The target is dihydroorotase from Bacteroidota.

Target sequence: MKNNILNSVLLFFITAFMYSQSAASNFNVGDVFLIGTVKYNKYKYINFPRANFIIKKGGIANYKNIRGEKVVIIAIEEKNNGKHVATIKLSKPKKFFNSYKYVTVDVHQAIKNKELLRIQE

Starting antibody Fv, numbered sequentially along its heavy (H:) and light (L:) chains: VH: QVELVQSGAEVKKPGESLKISCKGSGYTFTNYAIGWVRQAPGKGLEWMGIIYPGLSSTRYSPSFQGQVTISADKSISTAYLQWSSLKASDTAMYYCAREYIPGGGDDNMYWGQGTLVTVSS VL: DIALTQPASVSGSPGQSITISCTGTSSDPEGYTFFSWYQQHPGKAPKLMIYEVSDRPSGVSNRFSGSKSGNTASLTISGLQAEDEADYYCSSYDIRRRFFVFGGGTKLTVL

Every structure and binding effect described here comes from computation rather than measurement.

## Variant 1: H:P102->N

The way I see it, H:P102->N is a predicted loss for binding. In the starting design, this CDR-H3 proline rests against the target's I74 and Y102, while the asparagine version has no reliable modelled placement. A compact, nonpolar ring probably suits those neighbours better than an amide, and it may also brace the loop.

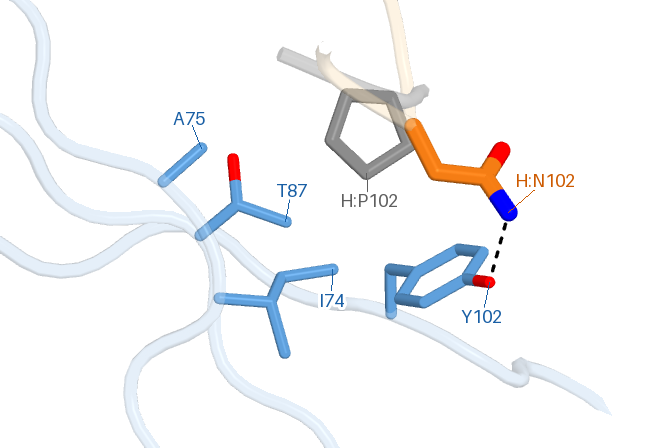
H:P102->N, with the old side chain in gray, the new one in orange, and target residues I74, A75, T87 and Y102 in blue. Throughout, dashed lines are the polar contacts of just the one model drawn; the text follows the consensus of the predictions, so the two can differ.

## Variant 2: H:L55->Y and H:I101->L

Relative to the current lead, still the starting design, H:L55->Y with H:I101->L is predicted to disfavor complex formation. H:L55 in CDR-H2 nestles against target F27 and H84, and H:I101 in CDR-H3 meets target A75 and E77. Neither replacement can be placed confidently. Extra bulk or shifted branching could spoil the fit, but the two effects cannot be separated.

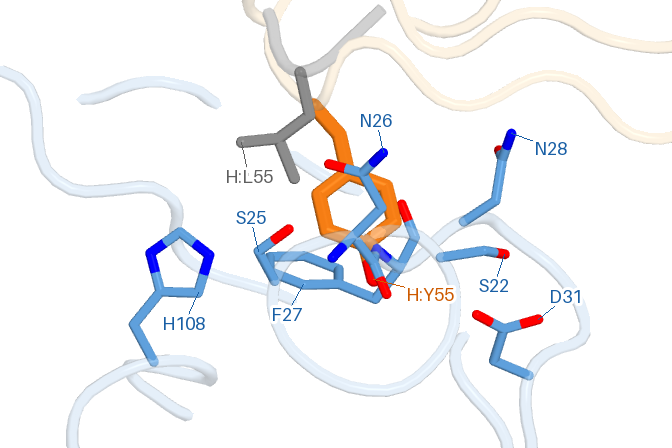
H:L55->Y laid onto the earlier design's pose, with target residues including N26, F27 and N28.

## Variant 3: H:G54->H

With H:G54->H, the predicted affinity for the target falls. This CDR-H2 glycine only grazes target E78 and H84, and where the histidine would sit is uncertain. There may be little room for a side chain, or the loop may need glycine's backbone freedom.

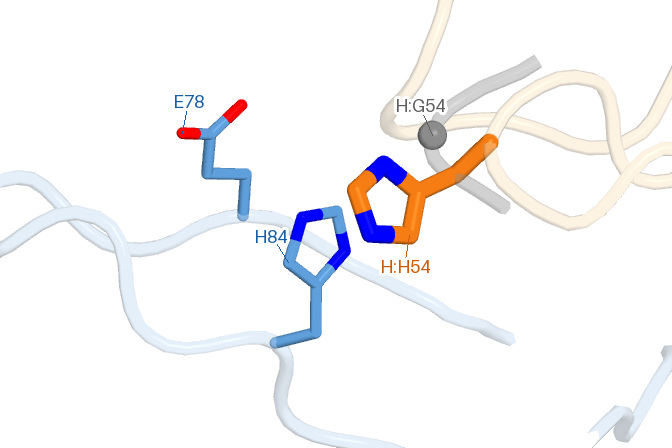
H:G54->H beside target E78 and H84.

## Variant 4: H:S57->D and H:G104->L

I read H:S57->D with H:G104->L as a computed loss for binding. The CDR-H2 serine hydrogen-bonds to target N28 and the backbone of F27, whereas H:G104 in CDR-H3 has no consistent partner. The variant yields no dependable arrangement. Aspartate cannot donate a hydrogen bond as serine's hydroxyl does, though the leucine could equally be disturbing its own loop.

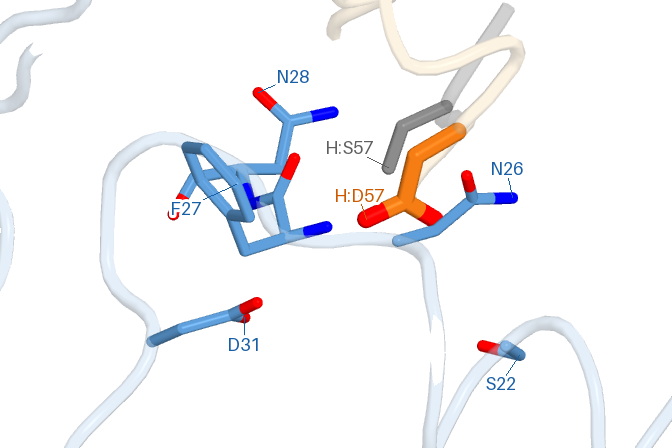
H:S57->D laid onto the earlier design's pose, with target residues including N26, F27 and N28.

## Variant 5: L:Y93->T

Compared with the current lead, L:Y93->T is expected to disfavor the complex. The CDR-L3 tyrosine lies against target G30 and hydrogen-bonds to its backbone. Glycine leaves the main chain exposed, making a good seat for a flat ring. Threonine's position is unresolved, but it is probably too short to do either job.

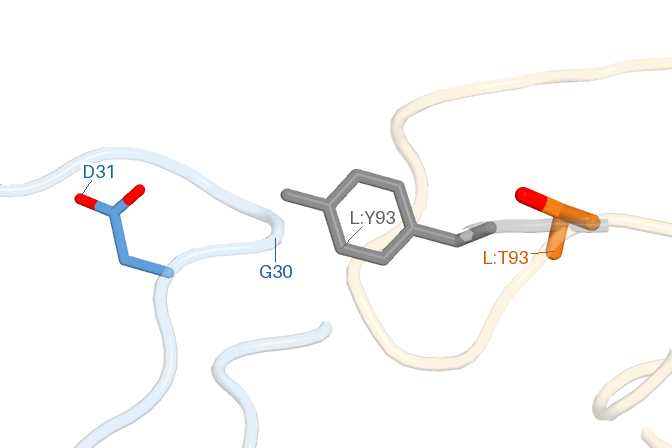
L:Y93->T beside target G30 and D31.

## Variant 6: H:S56->F and L:F100->P

With H:S56->F and L:F100->P, modelled affinity drops. H:S56 in CDR-H2 makes no lasting contact, while L:F100 in CDR-L3 covers target V29. The new residues have no trustworthy placement. Proline may sacrifice that hydrophobic contact and bend the loop, although the new phenylalanine could share the blame.

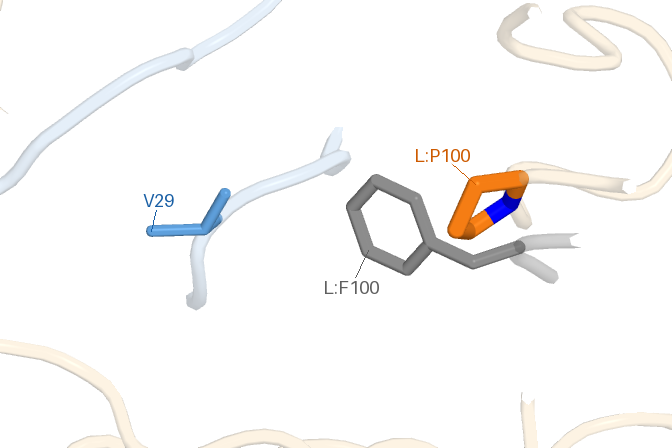
L:F100->P beside target V29.

## Variant 7: H:Y32->L and L:I95->L

As I see it, H:Y32->L with L:I95->L is a large predicted gain for binding. H:Y32 in CDR-H1 only brushes target I76, but its replacement packs against E77. In CDR-L3, L:I95 skims target V32 and S91, whereas leucine settles onto V72.

Nearby, H:N31 gains a backbone hydrogen bond with target E78 and L:R98 meets target V32, while H:R59 stops leaning on target N28. A closer fit plausibly explains the result, though neither substitution is tested alone. Both go into the current lead.

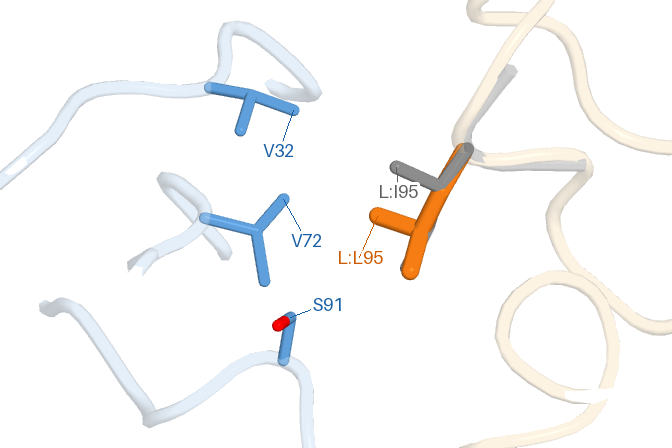
L:I95->L among target V32, V72 and S91.

## Variant 8: L:L95->F

Relative to the current lead, L:L95->F is predicted to strongly disfavor complex formation. Leucine fits against target V72, and the phenylalanine variant has no clear bound arrangement. Isoleucine, leucine and phenylalanine are all hydrophobic, so size and shape likely matter here.

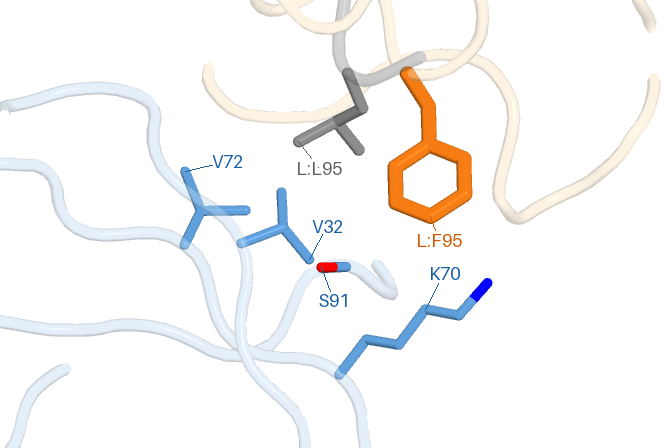
L:L95->F among target V32, K70, V72 and S91.

## Variant 9: H:L32->Y and H:S57->N

With H:L32->Y and H:S57->N, computed affinity falls. The restored tyrosine trades packing on target E77 for a glancing touch on I76, and H:N31 loses its backbone bond to target E78. H:N57 keeps serine's hydrogen bonds to target F27 and N28 and swaps one to N26 for the backbone of S25. L:E30 also picks up target K92. The losses point toward CDR-H1, but the asparagine may contribute.

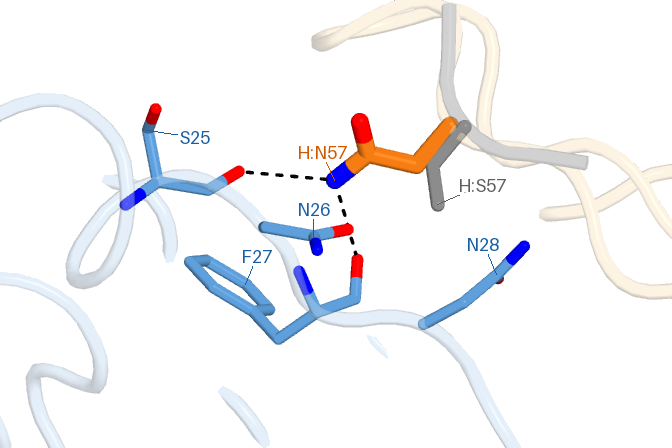
H:S57->N alongside target S25, N26, F27 and N28.

## Variant 10: H:L32->N and H:I101->N

To my eye, H:L32->N with H:I101->N is a modelled gain for binding. Where H:I101 simply presses on target E77, H:N101 hydrogen-bonds to it and packs against A75. H:N32 gives up leucine's contact with target E77 and hardly reaches I76.

The backbone bond to target E78 shifts from H:N31 to H:T30, and both add packing along that strand. Meanwhile, H:S57 loses its bond to target N26, and L:F34 leaves target I74. An amide plausibly suits glutamate better than a hydrocarbon does, but the credit belongs to the pair. Both join the current lead.

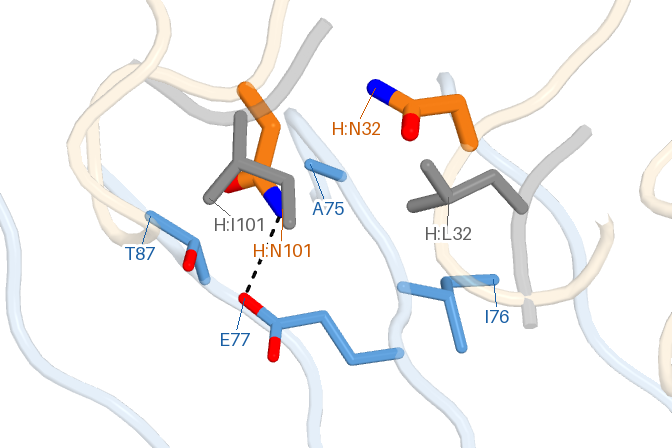
H:I101->N and H:L32->N with target A75, I76, E77 and T87.

## Variant 11: H:P102->L

Against the current lead, H:P102->L is expected to disfavor the complex heavily. Proline still sits on target I74 and Y102, while leucine cannot be positioned with confidence. Since polar and hydrophobic replacements both fare worse, proline's shape and backbone constraint probably matter most.

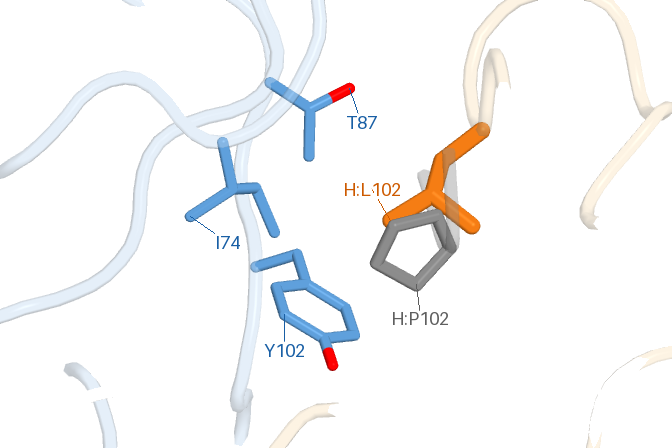
H:P102->L near target I74, T87 and Y102.

## Variant 12: H:G103->H

With H:G103->H, the predicted affinity rises. The CDR-H3 glycine scarcely reaches target T87, whereas histidine lies against both T87 and T104. This lone substitution appears to cover strand surface that glycine leaves unused, with a polar ring that suits threonine's mix of methyl and hydroxyl groups. The current lead takes it on.

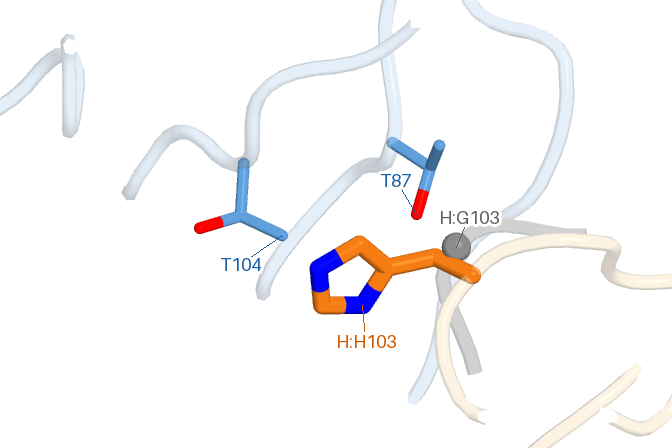
H:G103->H beside target T87 and T104.

## Variant 13: H:I50->F and H:R59->E

I take H:I50->F with H:R59->E to be a large predicted loss for binding. In CDR-H2, H:I50 packs against target V29, while H:R59 hydrogen-bonds to that residue's backbone and forms a salt bridge with target D31. The variant's geometry is uncertain. Glutamate would likely repel the aspartate, and phenylalanine may crowd the valine.

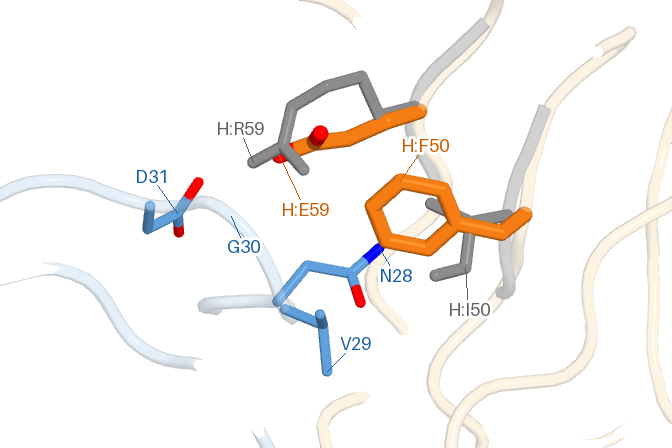
H:R59->E and H:I50->F laid onto the earlier design's pose, with target N28, V29, G30 and D31.

## Variant 14: H:G54->K and H:R59->H

Relative to the current lead, H:G54->K with H:R59->H is computed to sharply disfavor complex formation. The backbone of H:G54 now hydrogen-bonds to target H84, and H:R59 engages target V29 and D31. Neither replacement finds a convincing placement. Histidine, shorter and mostly neutral, probably cannot keep the salt bridge, and losing the glycine may also hurt, as it does in variant 3.

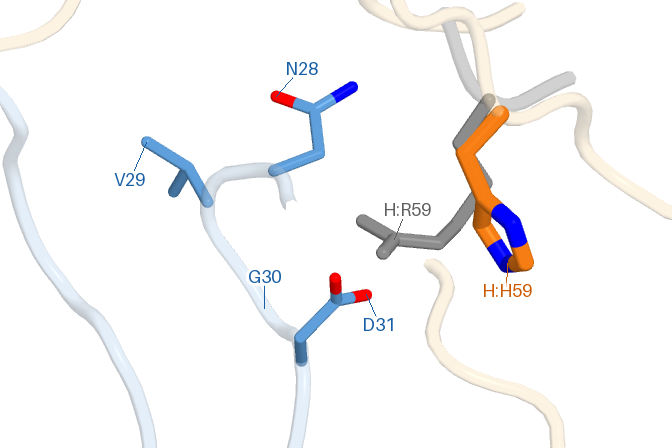
H:R59->H near target N28, V29, G30 and D31.

## What this target wants

The best design is variant 12, predicted to bind far better than the start. It carries H:Y32->N, H:I101->N, H:G103->H and L:I95->L.

Final sequence: VH: QVELVQSGAEVKKPGESLKISCKGSGYTFTNNAIGWVRQAPGKGLEWMGIIYPGLSSTRYSPSFQGQVTISADKSISTAYLQWSSLKASDTAMYYCAREYNPHGGDDNMYWGQGTLVTVSS VL: DIALTQPASVSGSPGQSITISCTGTSSDPEGYTFFSWYQQHPGKAPKLMIYEVSDRPSGVSNRFSGSKSGNTASLTISGLQAEDEADYYCSSYDLRRRFFVFGGGTKLTVL

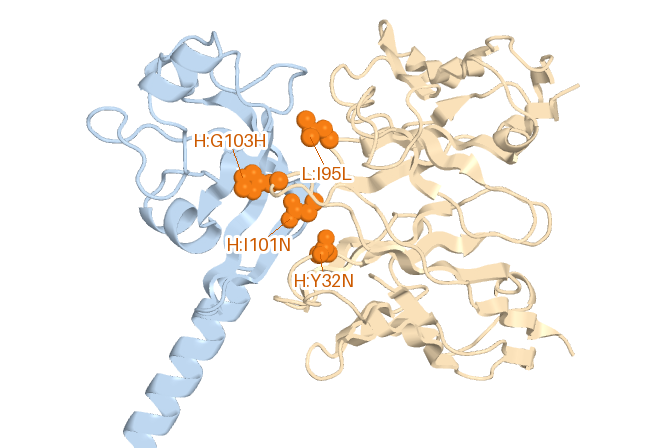
The whole final complex, with the target in pale blue, the binder in pale orange, and side chains that differ from the start as orange spheres.

Along the target's strands, the predictions favor closely fitted side chains: leucine at L:95 against V32 and V72, proline at H:102 against I74 and nearby Y102, and histidine at H:103 over T87 and T104. They also favor asparagine at H:101, bonding to target E77, although it is only tested together with H:N32. H:T30 and H:N31 add hydrogen bonds to target E78.

For the target's stretch from F27 to D31, the favored design offers aliphatic side chains at H:50 and H:55, a small hydroxyl at H:57, tyrosine at L:93 and a long, positively charged arginine at H:59.

The predictions argue against replacing H:P102, putting a large side chain at H:54, enlarging L:95 to phenylalanine or shortening L:Y93. Removing the positive charge at H:59 also looks costly, though that evidence comes only from paired substitutions.